# Engineering an Antibody Fv Against SUMO

The target was small ubiquitin-related modifier (SUMO), a protein that cells attach to other proteins to regulate them. The site spanned an exposed strand, a helix rich in basic residues, and neighbouring loops.

Target sequence: MGDEKKSNETEHINLKVLGQDNAVVQFKIKKHTPLRKLMGAYCERAGLSMQVVRFRFDGTPINETDTPTSLGMEEGDTIEVYQQQTGGYC

Starting Fv: VH: QVQLQQSGAELVRPGTSVKVSCKASGYTFKNQDIQWIKQRPGQGLEWIGVIYLSNGKADYNANFKGKATLTADKSSSIVYMQLSSLTSDDSAVYFCARLFSKYTIYIAYWGQGTTLTVSS VL: DVVMTQTPLSLPVSLGDQASISCSSSQSSLEKYGYIYYHWYLQKPGQSPKLLIYKASNRYSGVPDRFSGSGSGTYFTLKISRVEAEDLGVYFCSQTTLDSTTFGGGTKLEIK

Folding the sequences together gives this model.
């Protein structure tokens, strides 16, 4: 008894979220879970609004419907967070 | 107002299948995740699984894999749960539920429940 | 998987008493995953569960201030400062992750 993997639905990967202050928060997520869940949780932890931040993987914006699988993410990959400039809304 | 309206009570025989519906309404909420929860009489709450309306994928509690199947019709905002190979252990109230928002991970809105009775 | 242990299973009280309910999680890595949160629900007789406290200590809209939540790590507590008749029912704690939910076994708050 040493293998924690039992089936596909228990398979998770760990992702890192890197803020502009170089703070890193780690998230455990299943490969088919929409990344909006991670983005929302990050914003709530950081006290940020989803409207003022952008999330990128390898420079590519992450859409709300993307999943770790749809973006080809692997264990230990990093998501970068950028604050959006004010005044571009409206 | 967020509302989750579930289909009516079911009385069914063992060995059959049943499909329970949950109709979501609320003009400010899109791409929501719908959870399903089982409650046997006098007992606690047991999470069945979640369906992500954005991609149609579902996650299940291992205890319900092969028992429950979650599907959705996005155009009508209806989510379905099918329970197969029914036994008396499936007799319970079933709730659909929704997170506070598509970005949160806590349930805030509950349907009224659908009572399922499996009886011979 | 995560096991939520809720105590007590039954809590008999007189109206006006203070009540305290505890919940613990088998998941010890909360600090590493700072997005795992704990919540409290009340199910009154014949009703669906309703959210009381989210993220350990935040009262949901419309919840009276006699309800308070606290705790960190794997242990957290719900307190009711002065129990009223409308507070009777079954209380459930819950832990959520990005893709799963777990409930505690429930605590029945009932009149002595």
């Amino acid at each position: 008894m040493g293998d924690e993997k039992k089936s596909n639905e228990t398979e998770h990967i760990n992702l890192k979220v890197l803020g502009q202050d170089n703070a890193v928060v780690q998230f455990k997520i299943k490969k088919h879970t929409p990344l909006r869940k991670l983005m929302g949780a990050y914003c709530e932890r950081a006290g940020l609004s989803m409207q003022v931040v952008r999330f990128r993987f390898d420079g590519t914006p992450i859409n709300e419907t993307d999943t770790p699988t749809s973006l080809g993410m692997e264990e230990g990959d990093t998501i970068e967070v950028y604050q959006q400039q004010t005044g571009g809304y409206c | 107002q967020v509302q989750l309206q579930q289909s009516g009570a079911e009385l069914v025989r063992p060995g059959t299948s049943v499909k329970v519906s949950c109709k979501a309404s609320g003009y400010t909420f899109k791409n929501q995740d719908i959870q399903w929860i089982k409650q046997r009489p006098g007992q606690g709450l047991e999470w069945i699984g979640v369906i992500y309306l954005s991609n149609g994928k579902a996650d299940y509690n291992a205890n319900f894999k092969g028992k429950a199947t979650l599907t959705a019709d996005k155009s009508s905002s209806i989510v379905y749960m099918q329970l197969s190979s029914l036994t008396s252990d499936d007799s319970a109230v079933y709730f659909c539920a929704r997170l506070f928002s598509k970005y949160t991970i806590y349930i805030a809105y509950w349907g009224q429940g659908t009572t399922l009775t499996v009886s011979s | 998987d995560v096991v939520m242990t809720q105590t007590p299973l039954s809590l008999p009280v007189s109206l006006g008493d203070q009540a305290s309910i505890s919940c613990s999680s088998s998941q010890s890595s909360l600090e590493k995953y700072g997005y795992i949160y704990y919540h409290w629900y009340l199910q009154k007789p014949g009703q669906s569960p309703k959210l009381l406290i989210y993220k350990a200590s935040n009262r949901y809209s419309g919840v009276p201030d006699r309800f308070s939540g606290s705790g960190s790590g794997t242990y957290f507590t719900l307190k009711i400062s002065r129990v009223e008749a409308e507070d009777l029912g079954v209380y459930f704690c819950s832990q959520t992750t990005l893709d799963s939910t777990t409930f505690g076994g429930g605590t029945k708050l009932e009149i002595k």

The prefixes H: and L: mark the antibody's heavy and light chains, each numbered sequentially; target residues have no prefix. All structures and binding outcomes here were predicted by computation, and none was measured.

## Design 1

The combination H:Y103F, H:I105V, L:K32N and L:D99N was predicted to bind far worse than the starting Fv, which remained the working design. No reliable pose emerged. Phenylalanine lacks the hydroxyl that likely linked H:Y103 to E64, and asparagine removed a negative charge beside K30, so either loss may have contributed.

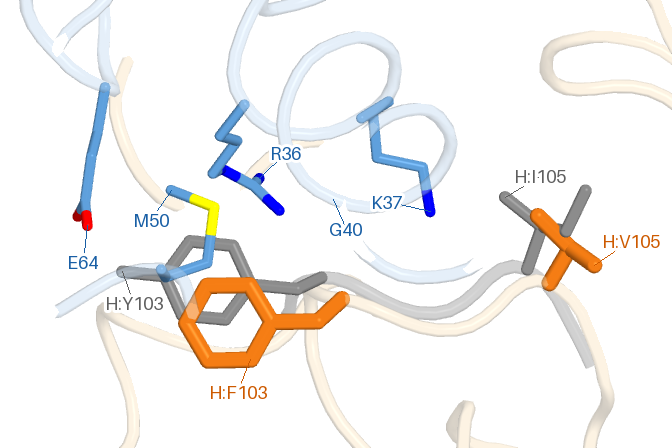
H:Y103F and H:I105V overlaid on the earlier pose near R36, K37 and E64, with old side chains gray, new ones orange and target residues blue. Throughout, dashed lines are the polar contacts of just the one model drawn; the discussion ignores those that don't recur across predictions.

## Design 2

With H:S54D and L:Y35I, the Fv was superior by the score and became the working design. In CDR-H2, serine had only grazed P34, R36 and T65; aspartate packed against them and formed a salt bridge with R36. In CDR-L1, isoleucine lost a hydrogen bond to the K28 backbone but reached A41 and R45. Either mutation could have been responsible.

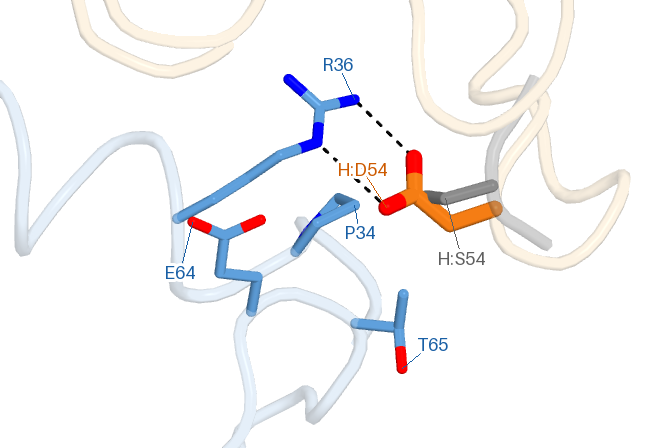
H:S54D beside P34, R36 and T65.

## Design 3

H:D33N with L:L98I was far inferior by the score. In CDR-H1, H:D33 had formed salt bridges with R36 and K37, which neutral asparagine hardly contacted. Isoleucine kept leucine's hydrophobic contacts, although a backbone hydrogen bond to K37 disappeared. The lost charge seemed the likelier cause.

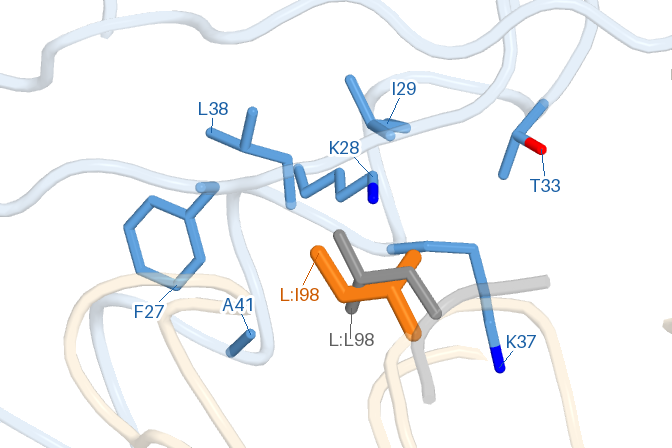
L:L98I among F27, I29, K37 and L38.

## Design 4

Introducing H:Y52Q and L:Y33Q made predicted binding far worse. H:Y52 had lain against T33, P34 and K37, whereas glutamine reached only P34. L:Q33 exchanged packing on N14, Q26 and K28 for a backbone hydrogen bond with K28. Flexible amides apparently could not replace one or both broad rings.

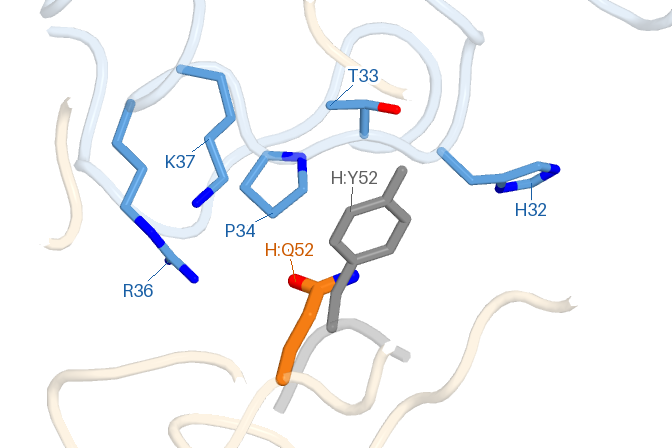
H:Y52Q near T33, P34 and K37.

## Design 5

Together, H:D33R, H:D54Y, H:D59E and H:K102Q were far inferior by the score. The complex could not be modelled with confidence. Both carboxylates that had paired with R36 were gone, and the arginine introduced near R36 and K37 probably added repulsion.

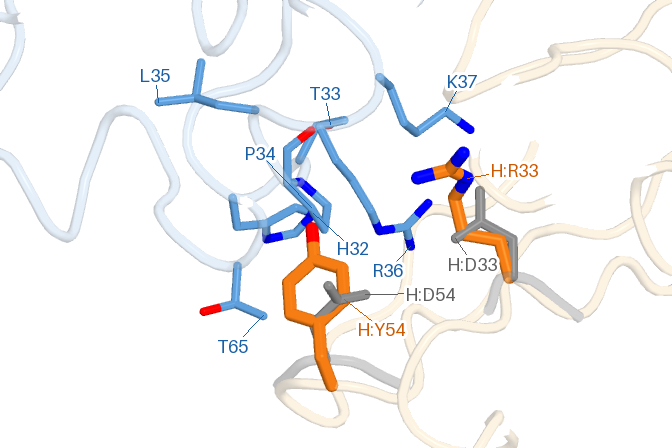
H:D54Y and H:D33R overlaid on the earlier pose near P34, R36 and K37.

## Design 6

The design carrying H:Y52V, H:Y103I, L:G34S and L:L98I was predicted to bind far worse. H:V52 retained only P34, and H:I103 only M50, losing the hydrogen bond to E64. L:S34 gave up glycine's backbone bond with Q26, while L:I98 kept its hydrophobic neighbours. Such scattered losses could not be assigned to one mutation.

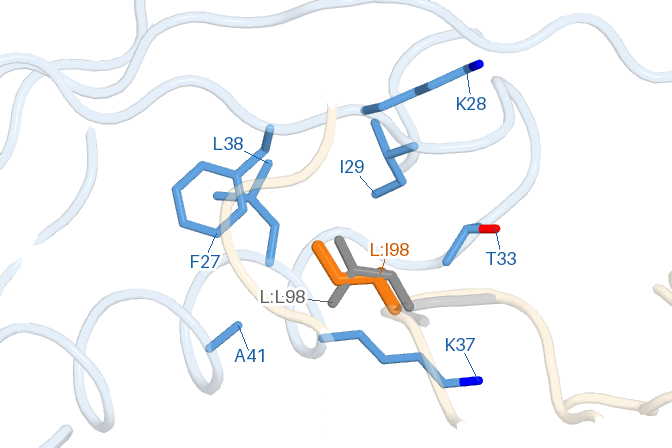
L:L98I beside F27, I29, L38 and A41.

## Design 7

Pairing H:D33Y with H:D59S gave a design far inferior by the score, with no dependable pose. The aspartates had paired with R36 and K37, and with K30, respectively. Removing both presumably left this basic surface short of countercharges.

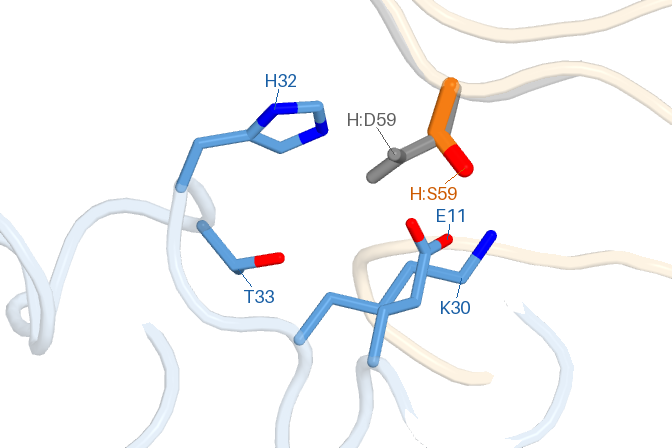
H:D59S overlaid on the earlier pose near K30 and H32.

## Design 8

The reversion H:D54S, combined with L:Y33N, was predicted to bind worse. Serine kept contact with T65 but lost the R36 salt bridge. Asparagine replaced tyrosine's packing along the strands with a backbone hydrogen bond to K28. This comparison alone could not separate the effects.

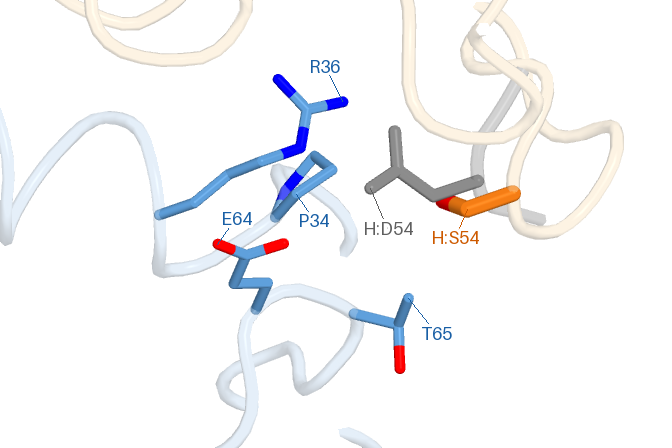
H:D54S near P34, R36 and T65.

## Design 9

H:Y52V, H:I105V, L:I35Y and L:D99E were jointly inferior by the score. H:V52 lost T33 and K37, and H:V105 made no lasting contact. L:Y35 packed against F27 and A41 but not R45, while the longer L:E99 held K30 and T33 but lost the hydrogen bond to H12. Losses at some positions could have masked gains at others.

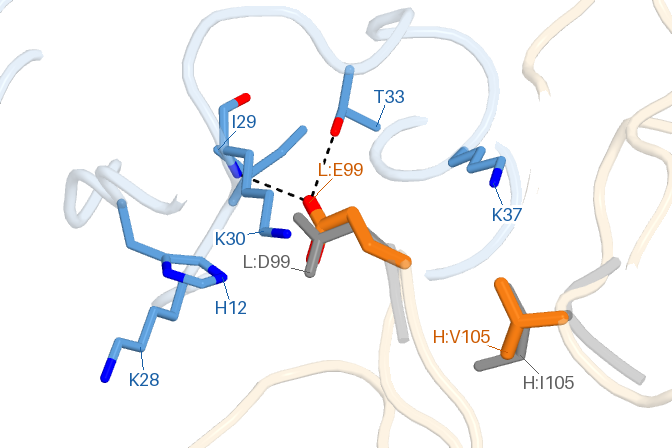
L:D99E and H:I105V with H12, K30, T33 and K37.

## Design 10

On its own, L:Y33N left the score essentially unchanged and was not retained. Packing against N14, Q26 and K28 again gave way to a backbone hydrogen bond. The ring therefore seemed dispensable, which pointed to H:D54S as the cost in design 8.

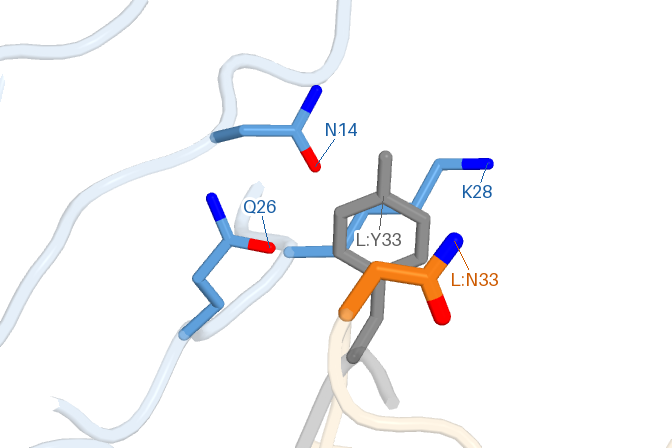
L:Y33N beside N14, Q26 and K28.

## Design 11

With H:D33Y, H:Y52I, H:K102R and L:G34W, predicted binding was far worse. No trustworthy pose was available to explain why. Losing the H:D33 salt bridges was one plausible cause, and crowding by tryptophan where glycine had approached Q26 was another.

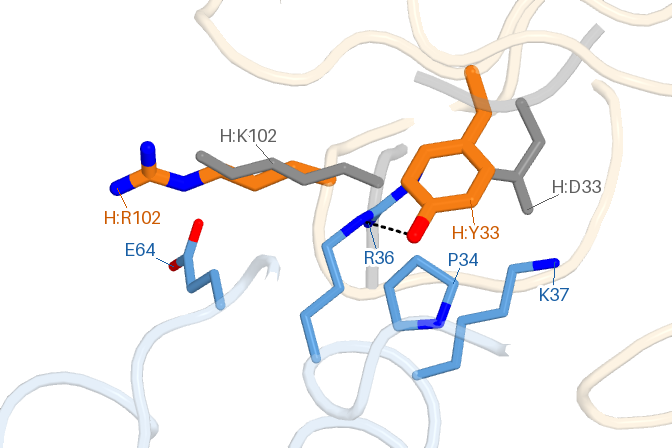
H:K102R and H:D33Y near R36, K37 and E64.

## Design 12

H:D33Y plus L:Y33R was far inferior by the score, and its placement on the target was uncertain. The pair removed an acid beside R36 and K37 and added a base near K28, both probably unfavourable against a positive surface.

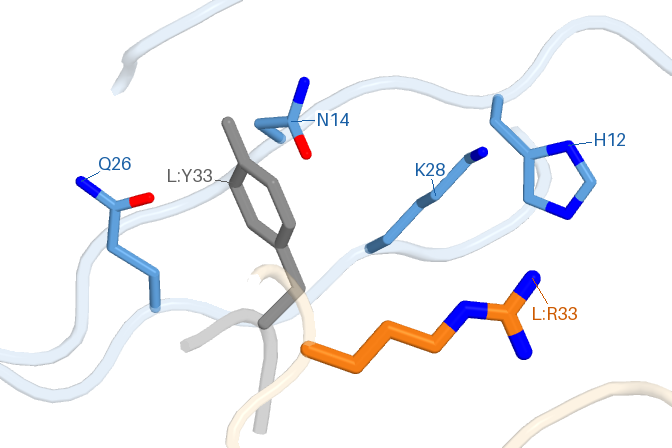
L:Y33R near N14, Q26 and K28.

## Design 13

The single mutation H:Y52Q was predicted to bind worse. Glutamine kept P34 but lost T33 and K37. Elsewhere, H:D54 lost its packing on P34, H:D59 its hydrogen bond to H32, and L:L98 its backbone bond to K37. The tyrosine ring thus appeared both to cover the target loop and to steady the surrounding interface.

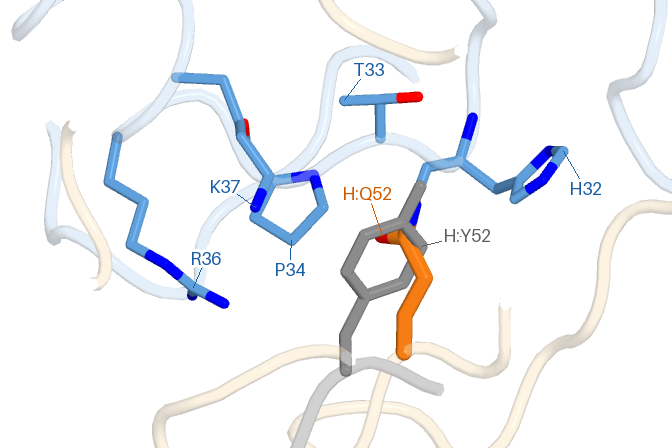
H:Y52Q beside H32, T33, P34 and K37.

## Design 14

Made alone, the reversion L:I35Y was superior by the score and was carried forward. Tyrosine packed against F27 and A41 and regained the hydrogen bond to the K28 backbone, which an isoleucine side chain cannot supply. H:K57 also gained a salt bridge with E9. The working design now differed from the start only by H:S54D, identifying that mutation as the benefit in design 2.

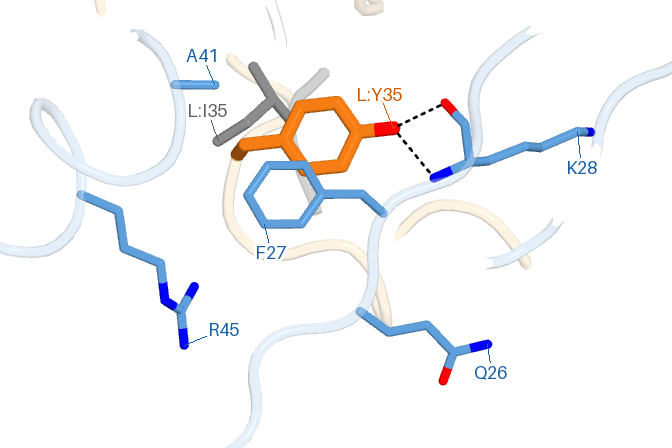
L:I35Y among F27, K28, A41 and R45.

## Design 15

Combining H:D54G, H:K57P, L:Y33S and L:D99E made predicted binding far worse. Glycine and proline removed the salt bridges to R36 and E9, respectively. Serine lost tyrosine's packing, and glutamate again failed to bond with H12. Several losses probably added up.

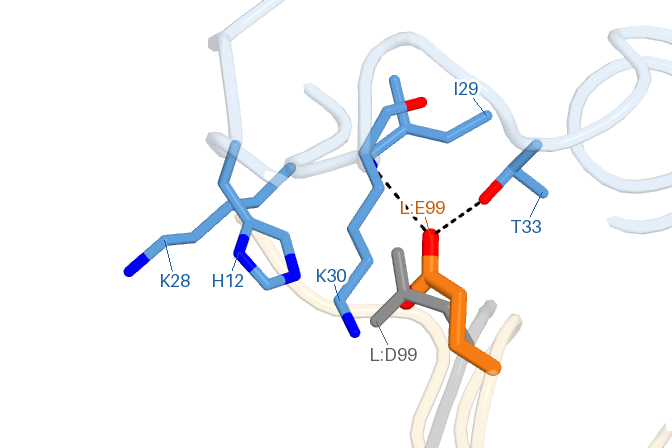
L:D99E near H12, K30 and T33.

## Design 16

The set H:L99E, H:K102Q, H:I105F and L:Y33N was predicted to bind better, and all four entered the working design. In CDR-H3, leucine had scarcely reached K37, whereas H:E99 formed a salt bridge with it. H:Q102 lost the E64 salt bridge but made backbone hydrogen bonds to K37 as well as R36. H:F105 and L:N33 only brushed the target. Adding an acid and removing a base plausibly suited the basic helix, although neither change was tested alone.

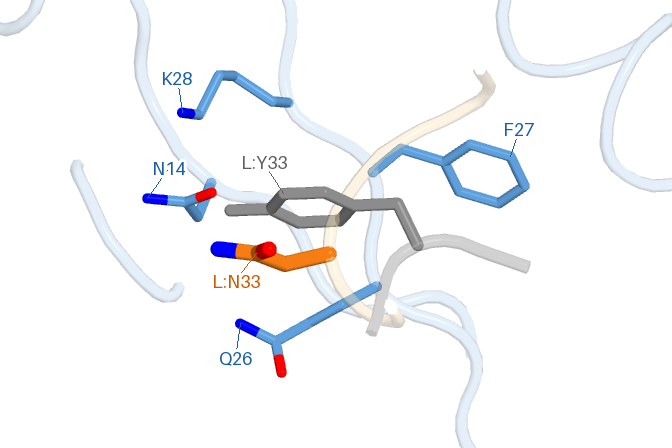
L:Y33N with N14, Q26, F27 and K28.

## Design 17

L:K32G with L:G34I scored about level with the working design and was not adopted. L:G32, like the lysine before it, lay at the fringe of Q26. L:I34 traded the backbone bond with Q26 for packing against V25, perhaps an even exchange.

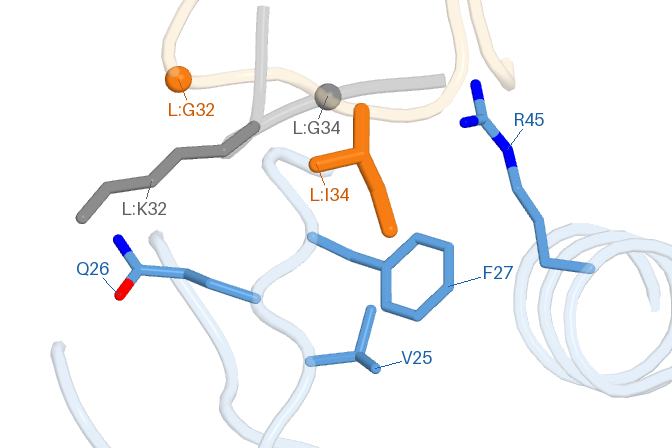
L:G34I and L:K32G near V25 and Q26, with the earlier binder overlaid on the new pose.

## Design 18

The reversion L:N33Y made no appreciable difference to the score, so asparagine stayed. Tyrosine packed against K28, which asparagine had only skimmed, and H:Y52 gained a hydrogen bond to T33. As in design 10, the choice between these residues seemed to matter little.

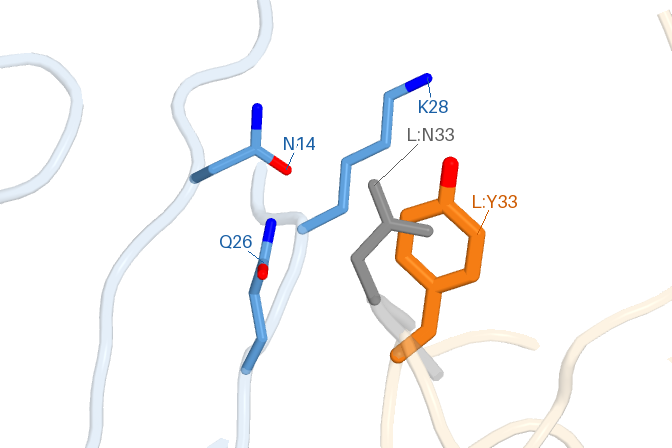
L:N33Y beside N14, Q26 and K28.

## The final design

Design 16 was the best overall, with a confidently modelled interface, and was predicted to bind far better than the starting Fv. It carried H:S54D, H:L99E, H:K102Q, H:I105F and L:Y33N.

Final Fv: VH: QVQLQQSGAELVRPGTSVKVSCKASGYTFKNQDIQWIKQRPGQGLEWIGVIYLDNGKADYNANFKGKATLTADKSSSIVYMQLSSLTSDDSAVYFCAREFSQYTFYIAYWGQGTTLTVSS VL: DVVMTQTPLSLPVSLGDQASISCSSSQSSLEKNGYIYYHWYLQKPGQSPKLLIYKASNRYSGVPDRFSGSGSGTYFTLKISRVEAEDLGVYFCSQTTLDSTTFGGGTKLEIK

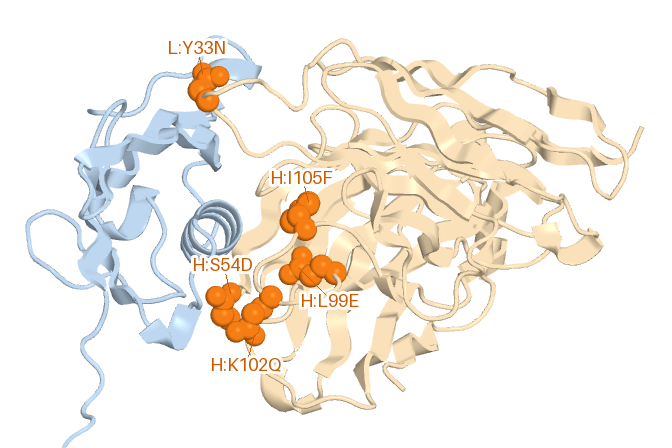
The final complex, with the target pale blue, the binder pale orange and side chains that differ from the start as orange spheres.

## What the predictions favoured

Above all, the predictions favoured carboxylates around R36 and K37, supplied by H:D33, H:D54 and H:E99. The evidence was most direct for H:D54. Every design that replaced H:D33 was far inferior, though each carried other mutations, and H:E99 arrived only as part of a group.

Tyrosine was preferred over glutamine at H:52, against T33 and P34, and over isoleucine at L:35, against F27 and A41. The interface also used H:Y103 against R36, M50 and E64, the hydrophobic L:L98 among F27, I29 and L38, and the short acids H:D59 and L:D99 beside K30. These were changed only in combinations, all inferior, so their individual importance remained uncertain. Positions L:32 to L:34 tolerated some substitution.

By these predictions, a binder should keep its acids facing the basic helix, avoid neutral or positive replacements for them, and avoid trading the tyrosines at H:52 and L:35 for smaller side chains.